# Fitting an antibody Fv to a secreted Lysobacter protein

This site asks a binder to cover oily side chains while accommodating the charges among them. The target, a secreted protein from Lysobacter sp., presents strands bearing aliphatic, aromatic and basic groups, bordered by a loop where tyrosines sit beside aspartates. Burying such a surface displaces water from polar groups that then need new partners. The structures and effects described here are all predicted, and no binding has been measured.

Target sequence: MTSKLLSALSTAVLGVAALGQSAPAQAGNVSNAQLSCYIDTYAYDYATIGECTGVWTPGTANNPSQAVFQVVGLTAGSYTFYWTDMSTGQVGVCGTNSISCLRSIRVNQFKTVRVTVIDNATGASKTVSATAEFLDGWN

Starting Fv: VH: EVKLVESGGGLVKPGGSLKLSCTASGIPVSKSRMSWVRQIPEKRLEWVASIDVFGLTYYPDSVKGRFTISRDNVRNILYLQMSSLRSEDTALYYCARGEAMDYWGQGTLVTVSS VL: DIVMTQAAFSNPVTLGTSASISCRSTKSSEELGYDNPLYWYLQKPGQSPQLLIYQDYYRYSGVPDRFSSSGSGTDFTLRISRVEAEDVGVYYCAQLLVDPHTFGGGTKLEIK

The two are predicted to dock like this:
């Protein structure tokens, strides 16, 4: 069960969702947020916290491949995300409404990404990072 | 070889429900982002649901609250449970795998008509 | 929502010549991040879509090198050199990075 929205919507949509546009944001919790990643390959992707590895061989992945970074450990709520690609120095990637961030990664490359997660209801924030590495499994 | 086969389409009345299946082989449905995309014949493709490696689900506003994506990791099947169906939900429904949607099934037709 | 716009038809082309298919997005590649989210698909008659190009420029495995993509900002082009009869179909651009994921309306490639 998600926490009830405590909206003062005059129809009291608690337990019933009569109108969704005036419900207040539910407070979340950022304290357990972590950043997970995996590299999206044909050869079974393994998501891990803080560090992930993918392996390229012909027919099992493209080069470059896509490294997927995703925040885990959030409770139900409304959040804003500020993503930075630490490997390139680019800030403001992936928009502010996305729990995940997709980056290109080439064989023998690392990608390190950082995200600051803000609970829109409380203003609480947490910053986490992860590094993806794409290894050459052929040579 | 990755192969995706959709099933469960059919004719249903407005307000009705239908559950689509996508049977996968060559890759576990739990190890890739999986998506449902629909197409009115010779018209625009519209993304309608995704489930990621962590089990989080995503929907556009047009279907949010009416459609539910899920998976059975033992049987390796992706599902789309559709409810409160409307005529504008009439389409060919494909499942697709991966962040780039690099494998698609052949689609299953859903017709919502009085 | 990011709208992807394509013309419904390309100019008809003669076999062996080049074709270009345009796609315009309502947000620039810079607004979508350093790694561009643009994807190109071909739907041949009676078939499901197949991936041609991912992340703007990269050919998917098995796609011939006569397919290439270019563009920046909001304007993108898929180029097909030496068009073959098997290239007939509808070409879709898509952005798959920002929710909701969105596709262009498709451009039908016609042979003279």
């Amino acid at each position: 069960m998600t926490s009830k929205l405590l909206s003062a919507l005059s129809t009291a949509v608690l337990g019933v969702a009569a109108l969704g546009q005036s419900a207040p944001a539910q407070a979340g919790n950022v304290s357990n947020a972590q950043l997970s990643c995996y590299i999206d390959t044909y050869a079974y992707d393994y998501a891990t916290i803080g560090e992930c590895t993918g392996v390229w061989t012909p027919g099992t992945a493209n080069n470059p491949s896509q490294a997927v970074f995703q925040v885990v450990g959030l409770t139900a709520g409304s959040y804003t995300f500020y993503w930075t690609d630490m490997s390139t120095g680019q800030v403001g990637v992936c928009g502010t409404n996305s729990i995940s961030c997709l980056r290109s990664i080439r064989v023998n490359q690392f990608k390190t990404v950082r995200v600051t997660v803000i609970d829109n209801a409380t203003g609480a924030s947490k910053t986490v990072s992860a590094t993806a590495e794409f290894l050459d499994g052929w040579n | 070889e990755v192969k995706l086969v959709e099933s469960g389409g059919g004719l249903v009345k407005p307000g009705g429900s239908l559950k689509l299946s996508c049977t996968a082989s060559g890759i576990p449905v739990s190890k890739s982002r999986m998506s449902w995309v629909r197409q009115i014949p010779e018209k625009r493709l519209e993304w309608v649901a995704s489930i990621d490696v962590f089990g989080l689900t995503y929907y556009p506003d047009s279907v949010k609250g009416r459609f539910t994506i899920s998976r059975d990791n033992v049987r390796n099947i992706l599902y789309l449970q559709m409810s409160s169906l409307r005529s504008e939900d009439t389409a060919l429904y494909y499942c697709a795998r991966g962040e780039a949607m690099d494998y698609w099934g052949q689609g299953t037709l859903v017709t919502v008509s009085s | 929502d990011i709208v992807m716009t394509q013309a419904a038809f390309s100019n008809p082309v003669t076999l062996g010549t080049s074709a270009s298919i345009s796609c315009r997005s309502t947000k620039s590649s810079e607004e979508l991040g350093y790694d561009n989210p643009l994807y190109w698909y071909l739907q041949k008659p009676g078939q499901s879509p197949q991936l041609l190009i991912y992340q703007d420029y990269y050919r998917y495995s098995g796609v011939p090198d006569r397919f290439s993509s270019s563009g920046s900002g909001t304007d993108f082009t898929l180029r097909i050199s030496r068009v073959e009869a098997e290239d007939v179909g509808v070409y879709y651009c898509a952005q798959l990075l920002v929710d909701p994921h969105t596709f262009g309306g498709g451009t039908k490639l016609e042979i003279k």

Numbering runs sequentially along each chain, without an antibody numbering scheme. Each variant is compared with the parent sequence, the best design up to that point.

## Variant 1

With heavy-chain V53→I and light-chain Y34→F/D35→E applied, predicted binding is enhanced. In CDR-H2, I53 keeps valine's contact with target Y38 and also reaches D45 and A47. In CDR-L1, F34 settles against target C94, whereas the tyrosine only grazed V93. E35 retains the salt bridge to target R103 and adds a hydrogen bond to the S104 backbone, although it approaches the like charge of D85. Extra reach and a less polar ring may both help, but their shares cannot be separated. This becomes the parent sequence.

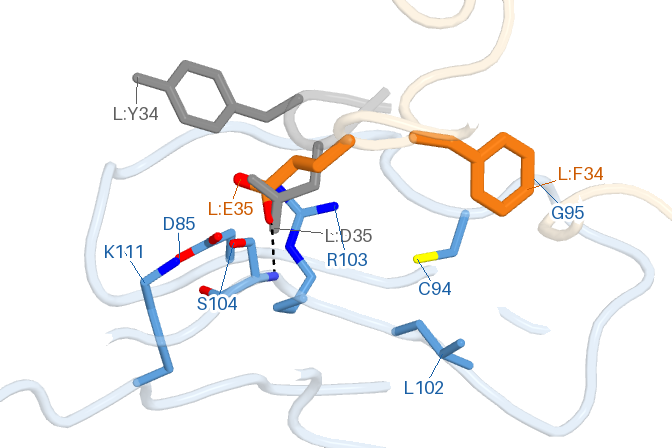
Light-chain D35→E/Y34→F, with old side chains in gray, new ones in orange, and target residues including D85, C94, R103 and S104 in blue. Dashes in these pictures mark polar contacts in a single prediction; a bond that most other predictions lack is treated as absent in the text.

## Variant 2

Light-chain L32→F/Y39→G loosens the modelled hold on the target. F32 makes a backbone hydrogen bond with target G95, which needs no aromatic ring, and G39 gives up tyrosine's slight touch on target Q66. Across the interface, the heavy chain loses contacts with target A43 and D45, suggesting a shifted fit. The parent stays.

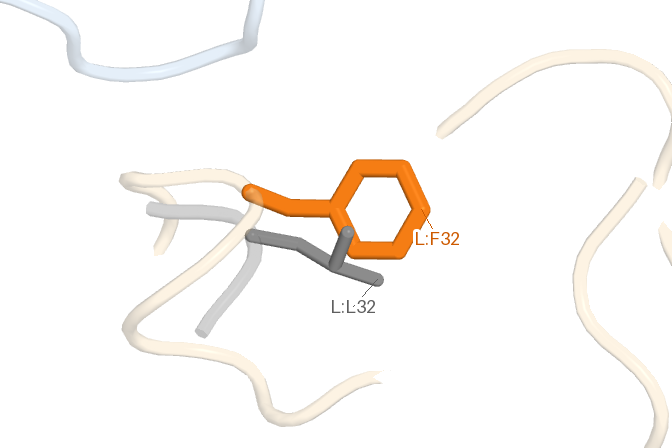
Light-chain L32→F, with no target residue near enough to be drawn.

## Variant 3

With heavy-chain I53→V/R97→F and light-chain L32→I in place, the Fv is expected to bind worse. V53 retreats to target Y38 alone, while I32 bonds to the target G95 backbone. In CDR-H3, F97 still lies against target Y42 but lacks arginine's hydrogen bond to its backbone. Heavy-chain D102 gains hydrogen bonds yet now sits near target D40, a repulsion that arginine may have tempered. None of these swaps is kept.

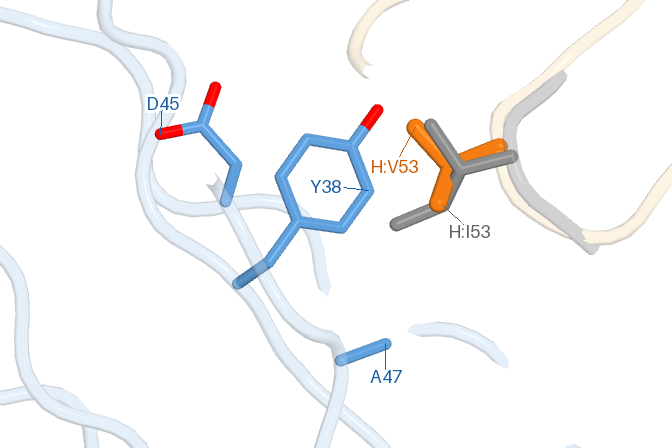
Heavy-chain I53→V beside target Y38, D45 and A47.

## Variant 4

Heavy-chain L56→F/R97→F renders the Fv a weaker binder in the prediction. In CDR-H2, F56 trades leucine's nonpolar partner, target I99, for the polar Q70. F97 again loses the bond to the target Y42 backbone, and heavy-chain D102 again approaches target D40. Either swap could be responsible, and both are dropped.

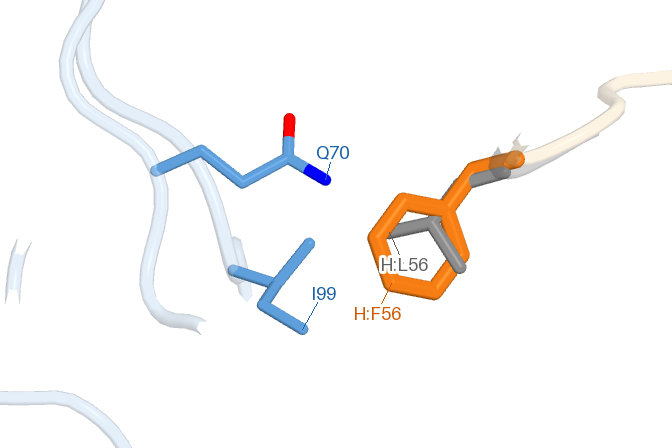
Heavy-chain L56→F with target Q70 and I99.

## Variant 5

The calculations indicate that heavy-chain F54→L/A100→V with light-chain S61→Y strongly disfavors complex formation. The F54 ring in CDR-H2 spans target S36, Y38, A47, Q70 and V72, while leucine reaches only A47 and Q70. V100 and Y61 remain marginal, like the residues they replace, so the uncovered patch is the likeliest cause. The parent stands.

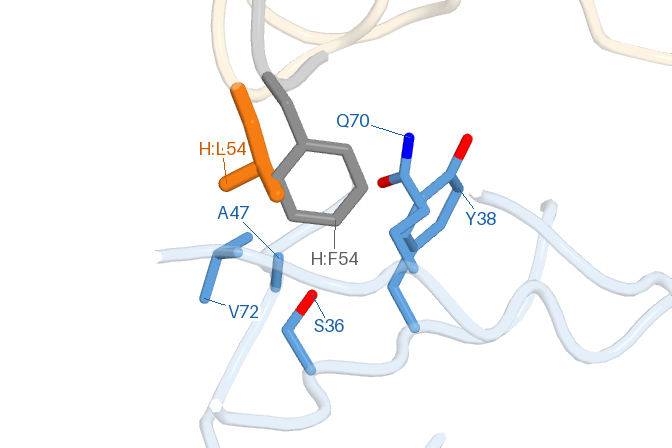
Heavy-chain F54→L against target S36, Y38, A47, Q70 and V72.

## Variant 6

If heavy-chain I27→L/R33→W and light-chain Y60→D are introduced, binding is predicted to weaken sharply. The variant cannot be placed reliably, so only the old contacts can guide us. In CDR-H1, I27 rests on target A43 and R33 skims D45; in CDR-L2, Y60 lies against target Y42 and N62. Replacing that ring with a charge could be costly, as could tryptophan's bulk. The swaps are discarded.

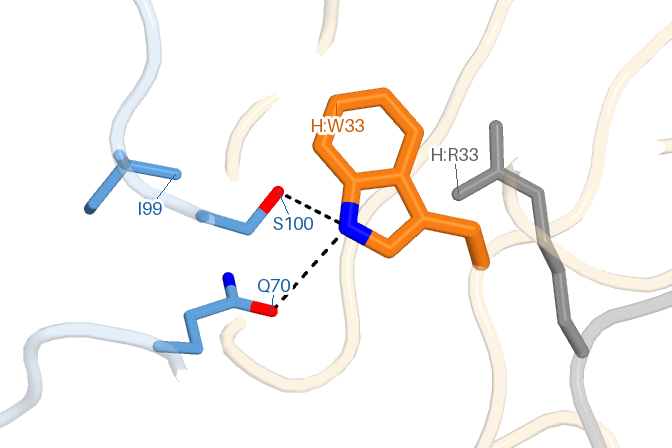
Heavy-chain R33→W with target Q70, I99 and S100.

## Variant 7

With heavy-chain G26→L/K31→W applied, predicted binding is greatly reduced. L26 finds no lasting partner where glycine brushed target A43. W31 packs against target A43 and Y44 but loses lysine's backbone hydrogen bond with D45. Heavy-chain I27 and P28 also leave that loop, and F54 slips off target Y38. The added bulk probably distorts CDR-H1, and the parent is retained.

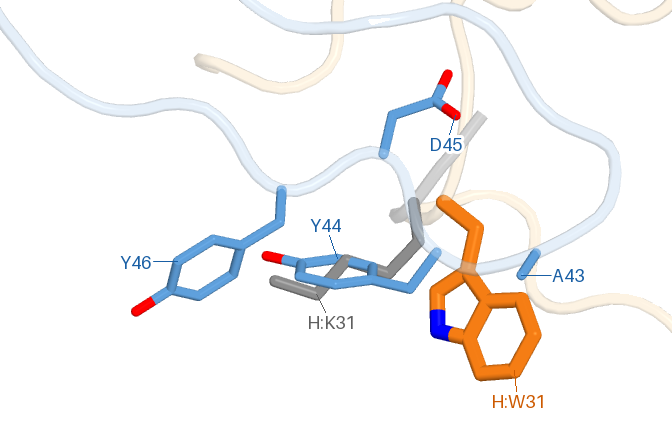
Heavy-chain K31→W beside target A43, Y44, D45 and Y46.

## Variant 8

Heavy-chain R33→H/G98→Y makes the computed hold much looser. No dependable pose emerges. In the parent, R33 and G98 only skirt target D45 and D40 respectively, so lost contacts explain little. A tyrosine may not fit at this CDR-H3 glycine, or the positive charge at position 33 may matter near the acidic loop. Neither swap carries forward.

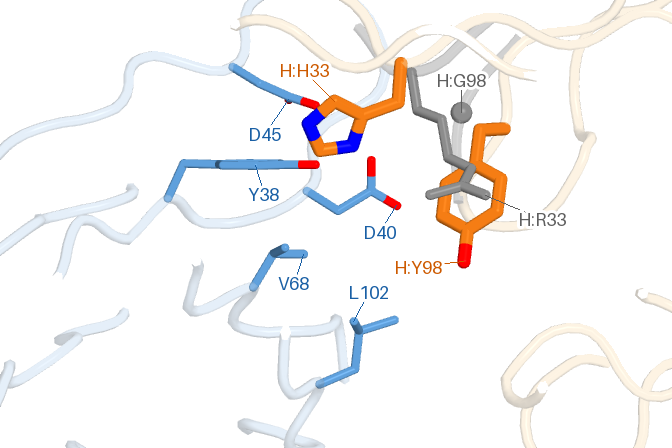
Heavy-chain R33→H/G98→Y laid onto the parent's pose, with target Y38, D40, D45, V68 and L102.

## Variant 9

With heavy-chain E99→Y/A100→S in place, the Fv is expected to bind better. At the center of CDR-H3, E99 hydrogen-bonds to target Y38 but presses a carboxylate against D40 and V68. Y99 gives up that bond, keeps the packing, extends to target L102 and bonds to D40 through its backbone. A neutral ring plausibly suits this partly greasy, partly acidic spot. S100 stays as peripheral as alanine, though its contribution is not isolated. This is the new parent sequence.

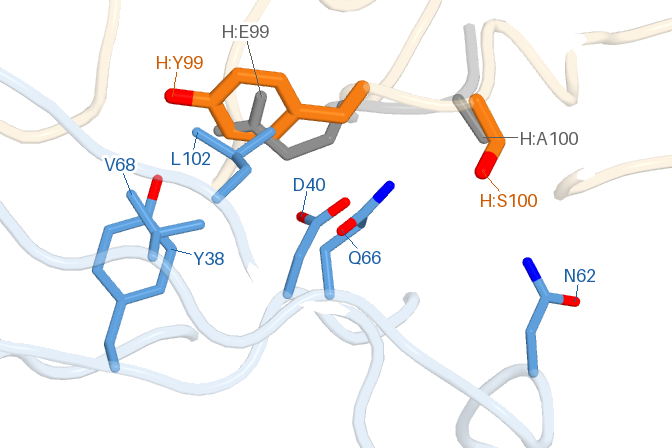
Heavy-chain E99→Y/A100→S among target Y38, D40, N62, Q66, V68 and L102.

## Variant 10

Heavy-chain F54→W with light-chain Y58→N/Y60→F leaves the Fv about equally potent in the model. W54 covers phenylalanine's patch, reaches target V68 and hydrogen-bonds to S36. In CDR-L2, N58 stays on target P64 but loses the bond to R106, while F60 keeps target Y42 and adds N62. Gains and losses may cancel, and the parent is unchanged.

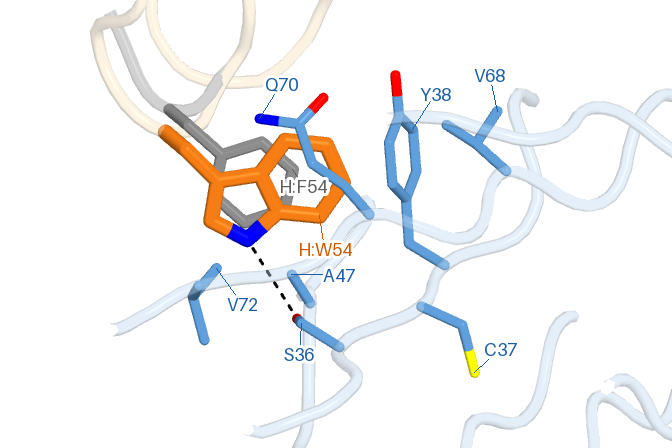
Heavy-chain F54→W over target S36, Y38, A47, V68, Q70 and V72.

## Variant 11

By calculation, heavy-chain D52→K with light-chain E35→D/Y54→L strongly disfavors the complex. The pose is too uncertain to read new contacts. In the parent, light-chain E35 bridges target R103 and K111, and the framework residue Y54 lies along target N62, N63 and P64; shorter side chains may fall short of both. The heavy-chain swap also reverses a charge beside target Q70. All are set aside.

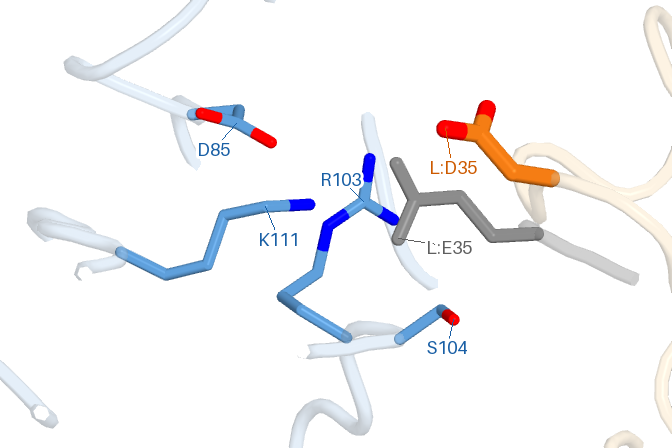
Light-chain E35→D laid onto the parent's pose, with target D85, R103, S104 and K111.

## Variant 12

If heavy-chain K31→R/F54→W is introduced, binding is predicted to stay about the same. R31 moves from target Y44 to Y46 and loses the backbone bond with D45. W54 again adds target V68 and the bond to S36. Tryptophan appears tolerated here, with no demonstrated advantage, so the parent remains.

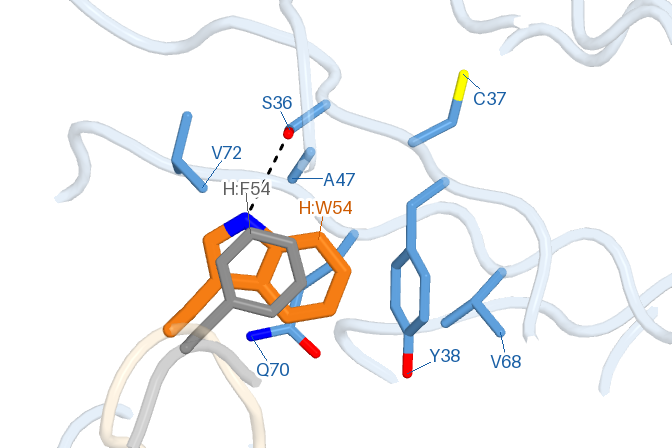
Heavy-chain F54→W with target S36, Y38, A47, V68, Q70 and V72.

## Variant 13

With heavy-chain Y58→L/R97→Y/D102→S applied, modelled binding is reduced. L58 loses tyrosine's faint contact with target Q70 and I99, and neighboring heavy-chain L56 comes off I99. Y97 packs against target Y42 and bonds to the T41 backbone instead, while S102 largely lets go of Y42. A hydrogen-bonding ring at position 97 does not preserve the fit in this combination, which is dropped.

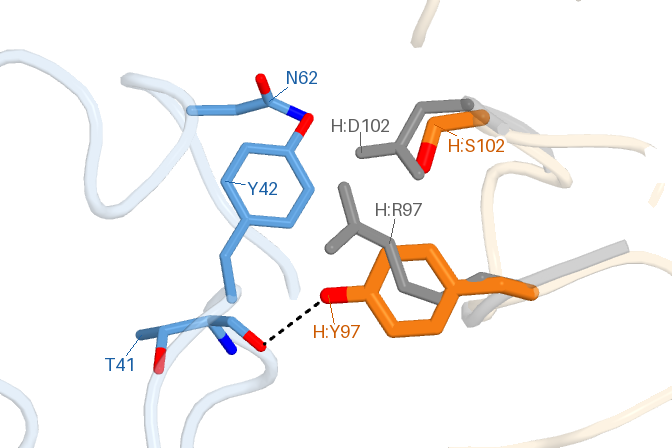
Heavy-chain R97→Y/D102→S near target T41, Y42 and N62.

## Variant 14

Heavy-chain K31→R/R97→T with light-chain F34→N gives a looser predicted hold. R31 keeps lysine's contacts and adds target Y46, making it the least likely culprit. T97 no longer reaches target Y42. N34 abandons target C94 and G95, barely meeting Q90, and light-chain G33 loses its backbone bond to C94. These smaller polar residues seem to leave gaps, and the parent stays.

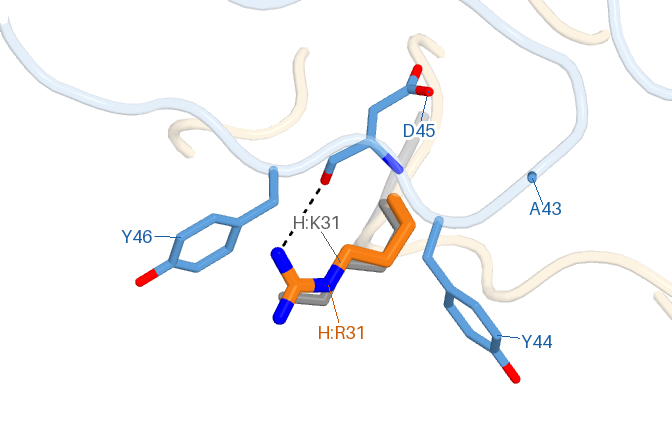
Heavy-chain K31→R alongside target A43, Y44, D45 and Y46.

## Variant 15

With heavy-chain P28→I/D52→N in place, the Fv is expected to bind much as before. I28 preserves the packing on target Y44 and, having the backbone NH that proline lacks, bonds to A43. N52 turns a glancing contact with target Q70 into a hydrogen bond. Such bonds may merely replace ones to water. The swaps are not adopted.

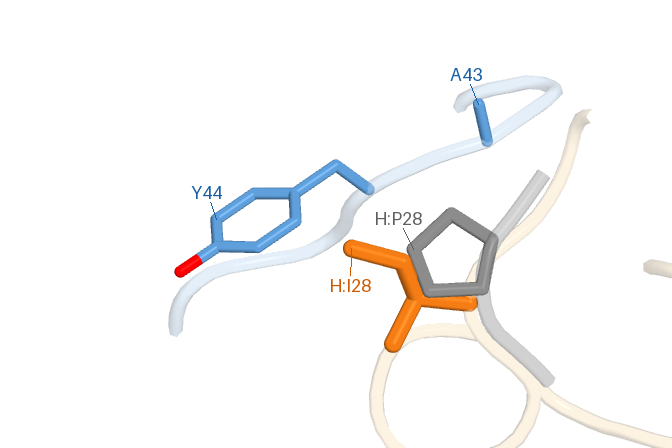
Heavy-chain P28→I next to target A43 and Y44.

## Variant 16

Heavy-chain I53→V/Y99→E with light-chain F34→Y renders the Fv far less potent in the prediction. All three restore starting residues. V53 touches target Y38 just as isoleucine now does. E99 regains its bond to Y38 but loses target L102 and returns a negative charge beside D40. Y34 adds hydrogen bonds to target C94 and S98, while light-chain G33 loses its bond to R103. The result supports the earlier swaps as a group, and the parent is kept.

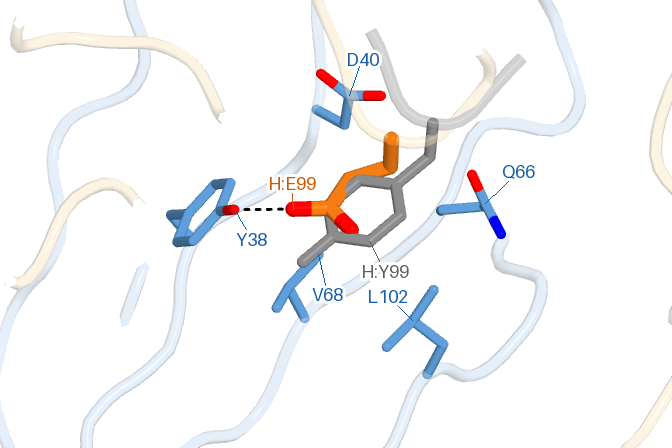
Heavy-chain Y99→E with target Y38, D40, Q66, V68 and L102.

## What this target wants

The best design is variant 9, carrying heavy-chain V53→I/E99→Y/A100→S and light-chain Y34→F/D35→E. It is predicted to bind far better than the starting Fv, with moderate confidence in the interface.

Final Fv: VH: EVKLVESGGGLVKPGGSLKLSCTASGIPVSKSRMSWVRQIPEKRLEWVASIDIFGLTYYPDSVKGRFTISRDNVRNILYLQMSSLRSEDTALYYCARGYSMDYWGQGTLVTVSS VL: DIVMTQAAFSNPVTLGTSASISCRSTKSSEELGFENPLYWYLQKPGQSPQLLIYQDYYRYSGVPDRFSSSGSGTDFTLRISRVEAEDVGVYYCAQLLVDPHTFGGGTKLEIK

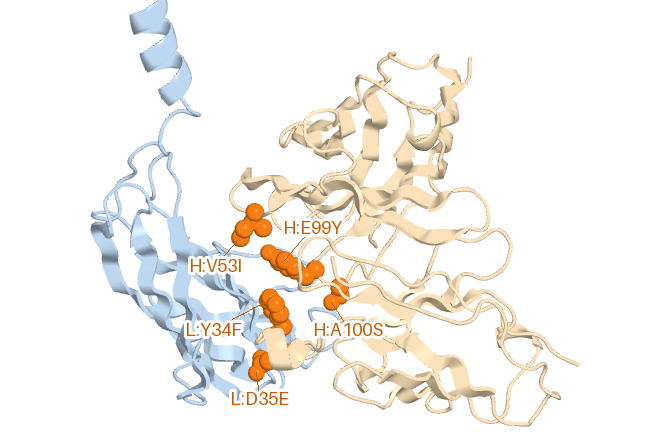
The final complex, with the target in pale blue, the Fv in pale orange and side chains that differ from the start as orange spheres.

Because swaps always came in groups, these preferences are inferences. On the heavy chain, the predictions favor a large aromatic at 54 over the target patch around Y38 and V72, flanked by isoleucine at 53 and leucine at 56. They favor tyrosine at 99 against target D40, V68 and L102, and arginine at 97 beside target Y42; every variant replacing that arginine fares worse.

On the light chain, they favor phenylalanine at 34 against target C94 and G95, and glutamate at 35, long enough to reach target R103 and K111. Aromatic rings at 54 and 60 cover the target from N62 to P64 and at Y42.

The predictions argue against an acid at heavy-chain 99, added bulk at heavy-chain G26, K31 or G98, replacing heavy-chain R33, and shrinking the main aromatic contacts. Extra hydrogen bonds alone do not reliably improve predicted binding; covering the nonpolar patches while respecting nearby charges seems to matter more.